# Fitting a nanobody to a charged patch on a DUF3368 protein

The site posed a problem of mixed charge. Acidic and basic side chains lay close together on its helices, beside loops with exposed backbone, and a binder had to replace the water around these polar groups with suitable partners. The target was a DUF3368 domain-containing protein from an unclassified Synechococcus, and the binder was a nanobody. All structures and binding effects described here were computed, and however plausible, none was measured.

Target sequence: MPVMIDYDKLHGKLSMSKLLSIEPAPLRKLLKAGLRRGASPQELNVVIVDQFKWSPDSEEARRLLGHLKDIGWLVFEQERWKTHF

Starting nanobody: QVQLVESGGGLVQVGGSLRLSCVVSGSIPSAYIMGWYRQAPGKRREMVADITSDGYTYYAGSVKGRFTISRDNAKKTSYLQMNNVKPEDTGVYYCRLLGRDVYWGQGTQVTVSS

This is the structural model for those sequences.
Amino acid sequence: MPVMIDYDKLHGKLSMSKLLSIEPAPLRKLLKAGLRRGASPQELNVVIVDQFKWSPDSEEARRLLGHLKDIGWLVFEQERWKTHF
Amino acid sequence: QVQLVESGGGLVQVGGSLRLSCVVSGSIPSAYIMGWYRQAPGKRREMVADITSDGYTYYAGSVKGRFTISRDNAKKTSYLQMNNVKPEDTGVYYCRLLGRDVYWGQGTQVTVSS
């Protein structure tokens, strides 16, 4: 089954409770990878390929990462992707 | 707060073109997604197109290849270029700003006539 994301539900302030219940499971894994020390670009790309079955350069991956950046849930700092609440 | 005002709606003939604009004003966040949605009478509001701050676009299958979303961040304006319009494109078109919060415009009517 291809990964389907309901982008209309991706907004507002993120919390640990929201992260743990967010659908679909690949998206939870992506956001968890950005916790604590965060994820290098290579580590995040592994999650995209392994969990979503997308190329990191795909329209799907670019849309998702751009969306998560624009709503403030994912931030690139100190050369790592970090999940922000 | 944030206000969104759509303009450019009206009557257009089948196969014709129309350009919608959405001007954003107020306390605008530093990053946001702009979107266009539409609603025909008796139907659910549906996504037409989205554009990120970095310019990445996404389209509903029913409009891909015919509609183009764009934005001018300096003018705080989003555009929806509607080409080769069909009767099923008739409806109220809303712009939406999505960031930490969600904001909707009041809508602009598009009517496609044969």

Residues are numbered sequentially along each chain, not by an antibody scheme. Each mutant was made from and compared with the template, the best design up to that point, beginning with the starting nanobody.

## Aspartate 54 to proline

According to the prediction, this mutant bound worse than the template. Asp54, in CDR2, had formed a salt bridge with the target's Lys69. Proline lacks the charge and restricts the backbone, and the mutant could not be placed reliably on the target.

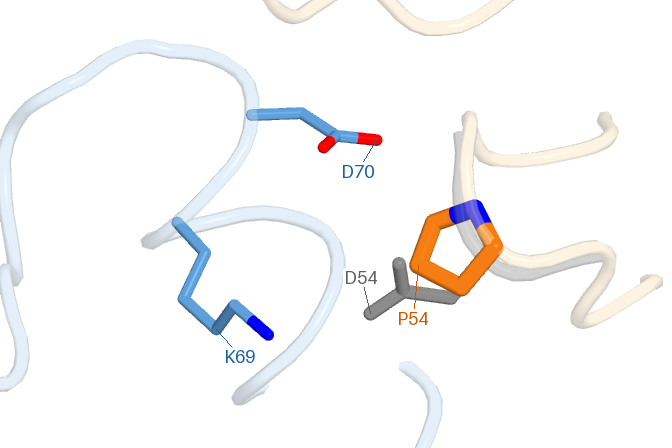
Aspartate 54 to proline, overlaid on the template's pose near Lys69 and Asp70, with the old side chain gray, the new one orange and target residues blue. Each close-up shows one of several predicted models, with close polar atoms joined by dashes; a bond that most other predictions lack is treated as absent in the text.

## Tyrosine 32 to tryptophan

Tryptophan yielded a binder expected to grip less firmly. Tyr32, in CDR1, had only grazed the target's Asp70, and the mutant's pose was uncertain. So faint a contact did not explain the loss.

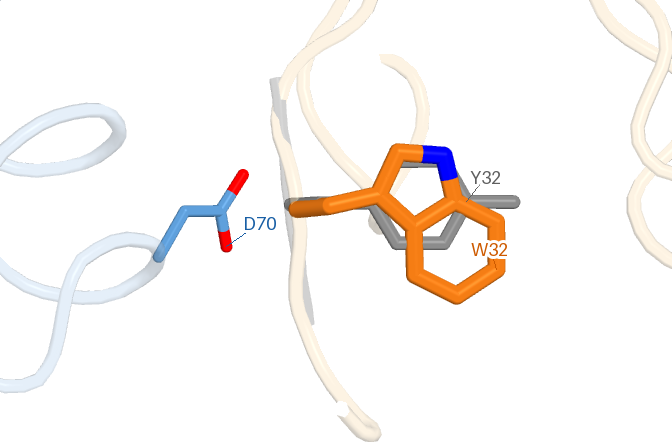
Tyrosine 32 to tryptophan, beside the target's Asp70.

## Isoleucine 33 to aspartate

When this change was modeled, the complex was destabilized, and no dependable arrangement emerged. Ile33, in CDR1, had rested against the target's His67 and Asp70. Aspartate probably gave up that packing while bringing like charges together.

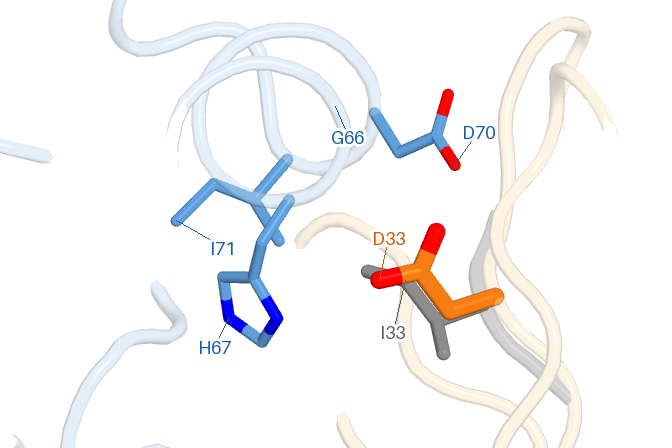
Isoleucine 33 to aspartate, overlaid on the template's pose near the target's His67 and Asp70.

## Tyrosine 32 to aspartate

If this change were made, binding would probably be compromised. Tyrosine's light touch on the target's Asp70 gave way to an unresolved pose. Since both a larger ring and a small acid fared worse, Tyr32 may have helped shape its own loop.

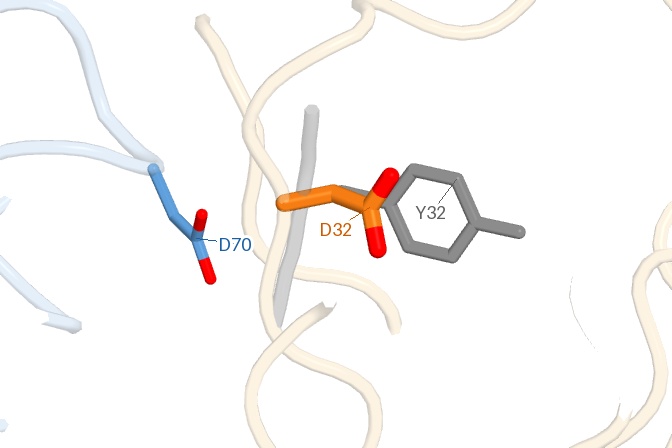
Tyrosine 32 to aspartate, overlaid on the template's pose by the target's Asp70.

## Aspartate 54 to lysine

The prediction had this mutant binding worse than the template, with no trustworthy pose. The change reversed the charge facing the target's Lys69. Like proline, lysine could not keep the salt bridge, suggesting that the acid mattered.

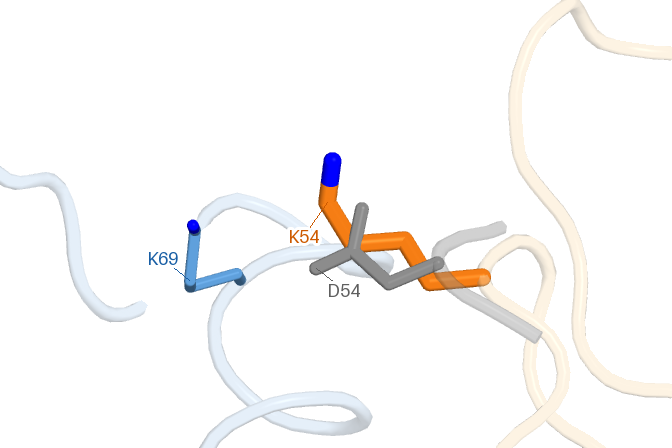
Aspartate 54 to lysine, near the target's Lys69.

## Serine 53 to tyrosine

This change gave a binder with a weaker predicted grip. Ser53, in CDR2, had hydrogen-bonded to the target's Asp70 through both backbone and side chain. Tyrosine carries its hydroxyl much farther out and probably could not reproduce that geometry; its placement remained unclear.

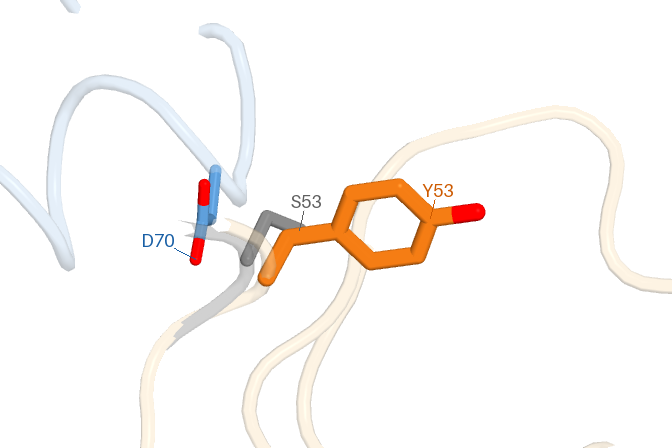
Serine 53 to tyrosine, beside the target's Asp70.

## Serine 53 to glycine

Modeling glycine here destabilized the complex and left its geometry in doubt. Glycine adds no bulk, so crowding could not account for both results at this position. The likelier common cause was loss of the serine hydroxyl next to the target's Asp70.

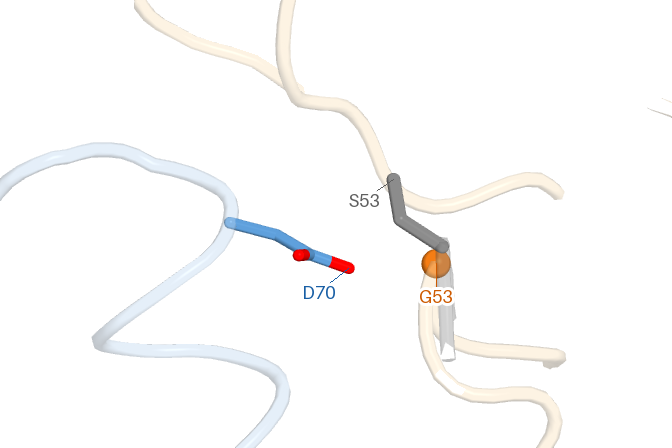
Serine 53 to glycine, beside the target's Asp70.

## Tyrosine 58 to aspartate

Were this change made, binding would likely suffer. Tyr58, in CDR2, had lain against the target's Arg63. An acid can in principle pair with arginine, but the mutant found no convincing pose, hinting that the broad ring served better than a short charged group.

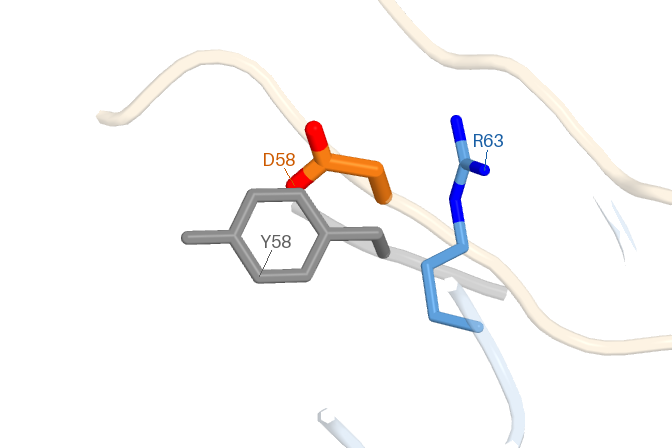
Tyrosine 58 to aspartate, near the target's Arg63.

## Isoleucine 33 to leucine

By the prediction, leucine bound worse than the template and could not be positioned with confidence. It matches isoleucine in size and greasiness but branches farther from the backbone. The fit against the target's His67 and Asp70 therefore seemed sensitive to shape.

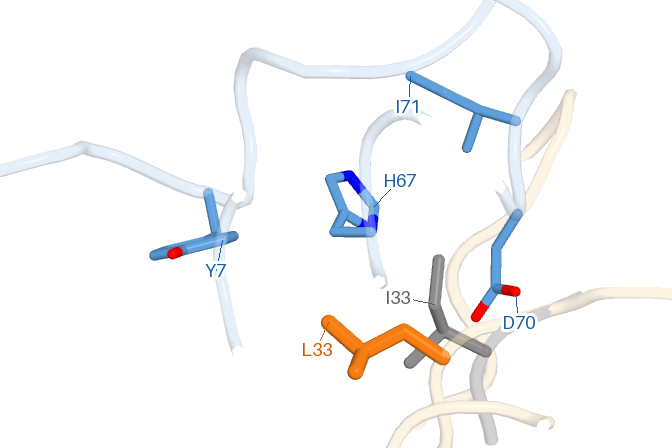
Isoleucine 33 to leucine, with the target's Tyr7, His67, Asp70 and Ile71.

## Glycine 99 to serine

Serine yielded a binder predicted to grip far more firmly. Gly99, in CDR3, had merely brushed the target's His11, Gly12, Asp70 and Ile71. Ser99 made a hydrogen bond to the backbone of Asp70, apparently turning loose proximity into a defined anchor, and it may also have stiffened the loop. This mutant became the template.

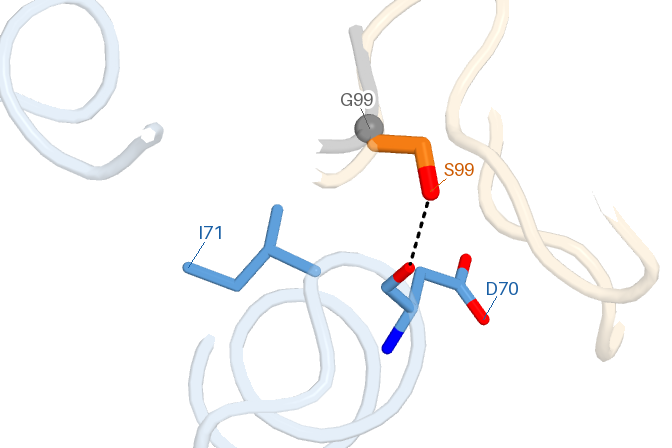
Glycine 99 to serine, next to the target's Asp70 and Ile71.

## Arginine 100 to asparagine

With asparagine modeled, the complex was less stable. Arg100, in CDR3, had made a backbone-to-backbone hydrogen bond with the target's Gly12 and also bonded to the backbones of Gly72 and Phe85. Asn100 kept the Gly12 bond, nestled against that residue and bonded to the Lys13 backbone. These nearer contacts apparently did not replace arginine's distant ones.

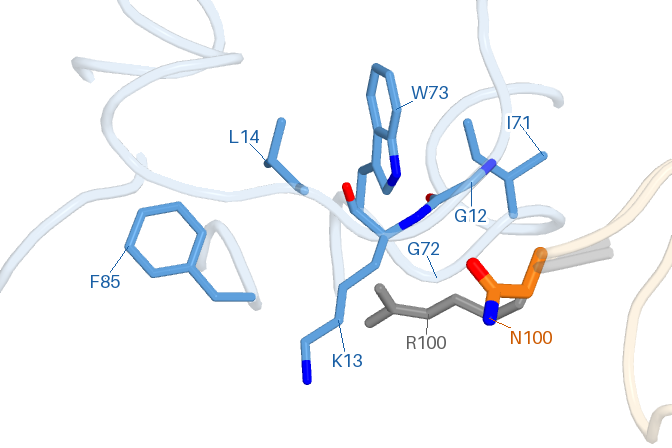
Arginine 100 to asparagine, among the target's Gly12, Lys13, Gly72 and Phe85.

## Isoleucine 33 to histidine

If histidine were introduced, binding would probably be about the same. His33 lay against the target's His67 and Asp70 as isoleucine had, although the binder's Ala31 lost contact with Asp70. A flat, polar ring could evidently fill this space, so greasiness was not essential. The template kept isoleucine.

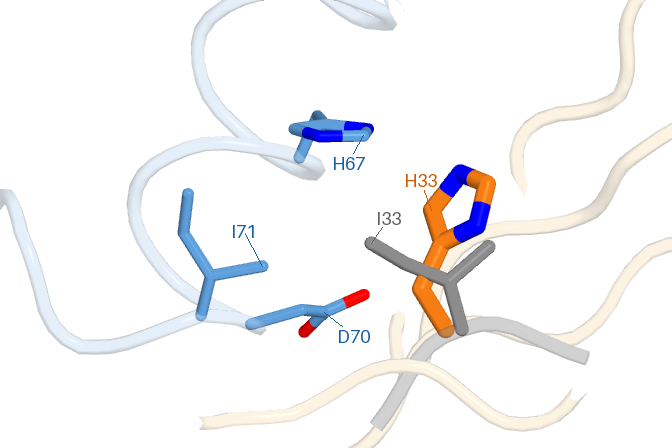
Isoleucine 33 to histidine, against the target's His67, Asp70 and Ile71.

## Arginine 100 to histidine

According to the prediction, this mutant bound worse than the template. His100 preserved the backbone bond to the target's Gly12 but lost those to Gly72 and Phe85. As with asparagine, a shorter, largely uncharged side chain seemed a poor substitute.

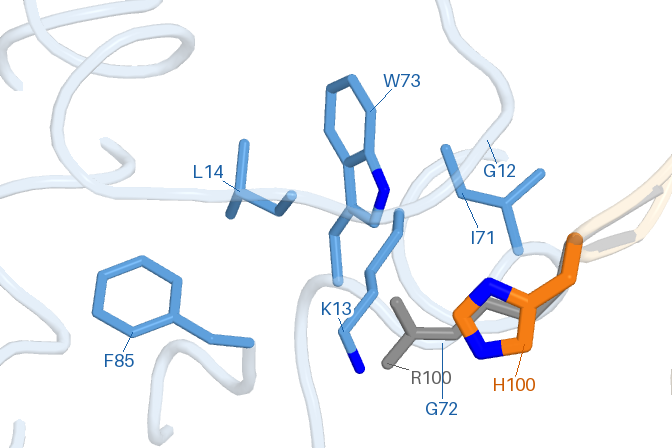
Arginine 100 to histidine, among the target's Gly12, Lys13, Gly72 and Phe85.

## Leucine 98 to tryptophan

Tryptophan produced a binder with a firmer computed grip. Leu98, in CDR3, had packed against the target's His11 and Ile71, whereas Trp98 lay against His67. Elsewhere, the binder's Asp50 gained a hydrogen bond to His67, its Tyr58 met Glu59, and its Arg96 bonded to the Asp8 backbone. The larger ring may thus have reseated the interface, spreading the benefit beyond its own contact. This mutant, which retained Ser99, became the template.

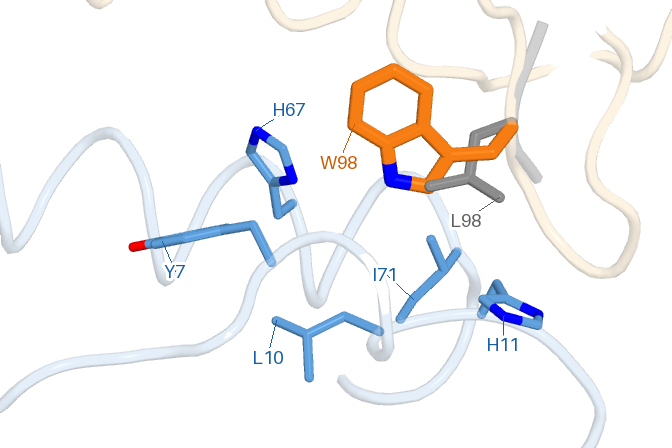
Leucine 98 to tryptophan, with the target's His11, His67 and Ile71.

## Isoleucine 33 to leucine, with Ser99 and Trp98

When leucine was modeled on this template, the complex was greatly destabilized. Ile33 had still contacted the target's His67 and Asp70, and the mutant again lacked a reliable pose. The changes in CDR3 had apparently not relaxed the shape requirement.

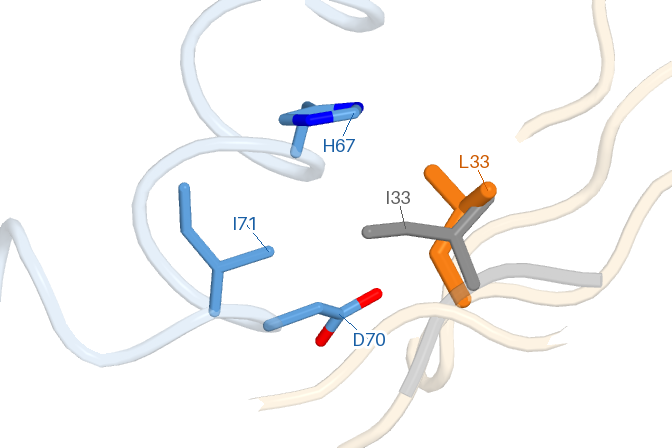
Isoleucine 33 to leucine, near the target's His67, Asp70 and Ile71.

## Arginine 100 to glycine

If this change were made, binding would probably be severely compromised. In this template, Arg100 kept its backbone bond to the target's Gly12 and leaned on Lys13. Glycine removed the side chain and may have loosened the loop, and no clear binding mode remained.

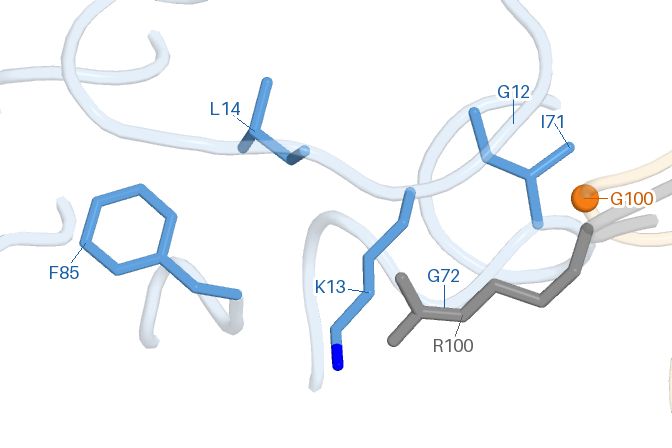
Arginine 100 to glycine, near the target's Gly12 and Lys13.

## Serine 99 to phenylalanine

The prediction had this mutant binding far worse than the template, without a credible pose. Phenylalanine has no hydroxyl to offer the backbone of the target's Asp70, and its ring probably crowded a spot that suited serine.

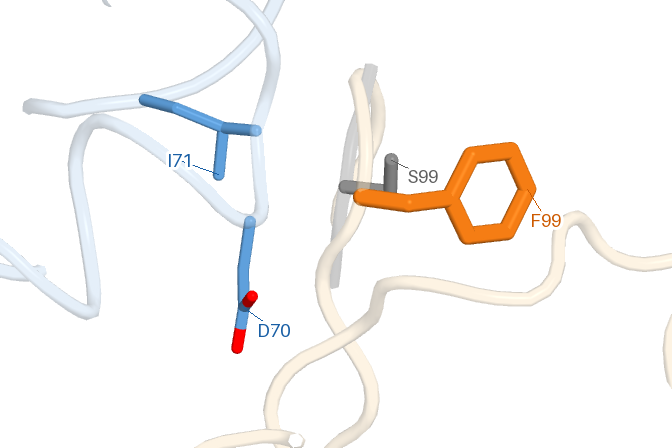
Serine 99 to phenylalanine, next to the target's Asp70 and Ile71.

## The resulting design and the target's preferences

The best design combined glycine 99 to serine with leucine 98 to tryptophan. It was predicted to bind far better than the starting nanobody, with moderate confidence in the modeled interface.

Final nanobody: QVQLVESGGGLVQVGGSLRLSCVVSGSIPSAYIMGWYRQAPGKRREMVADITSDGYTYYAGSVKGRFTISRDNAKKTSYLQMNNVKPEDTGVYYCRLWSRDVYWGQGTQVTVSS

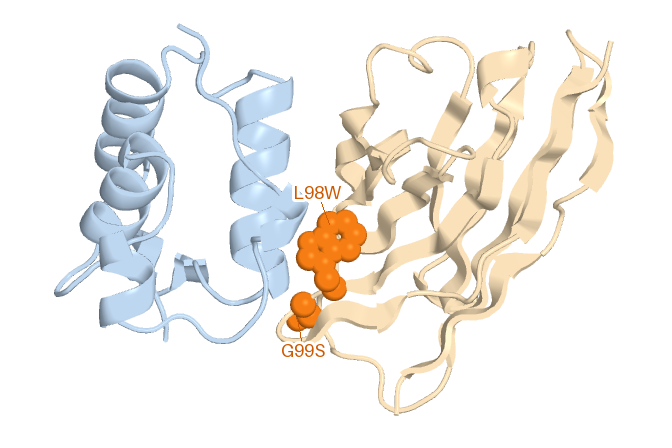
The whole final complex, with the target pale blue, the binder pale orange and the changed side chains, Trp98 and Ser99, as orange spheres.

The predictions favored small hydroxyl side chains around the target's Asp70, with the binder's Ser53 bonding to that residue and Ser99 to its backbone. Against the target's His67, they favored tryptophan at binder position 98 and isoleucine, or about equally histidine, at 33. They also preferred the binder's acidic Asp54 opposite Lys69, its aromatic Tyr58 over Glu59 and Arg63, and its long Arg100 beside Gly12 and Lys13.

Other polar contacts were present but never varied. The binder's Tyr37 and Arg96 held the target's Asp8, its Asp50 paired with Arg63, and its Lys64 paired with Glu59.

The predictions argued against bulky rings or glycine at binder positions 53 and 99, shorter side chains at 100, leucine or aspartate at 33, and loss of the acid at 54 or the ring at 58. Even Tyr32, which scarcely reached the target, was better left alone.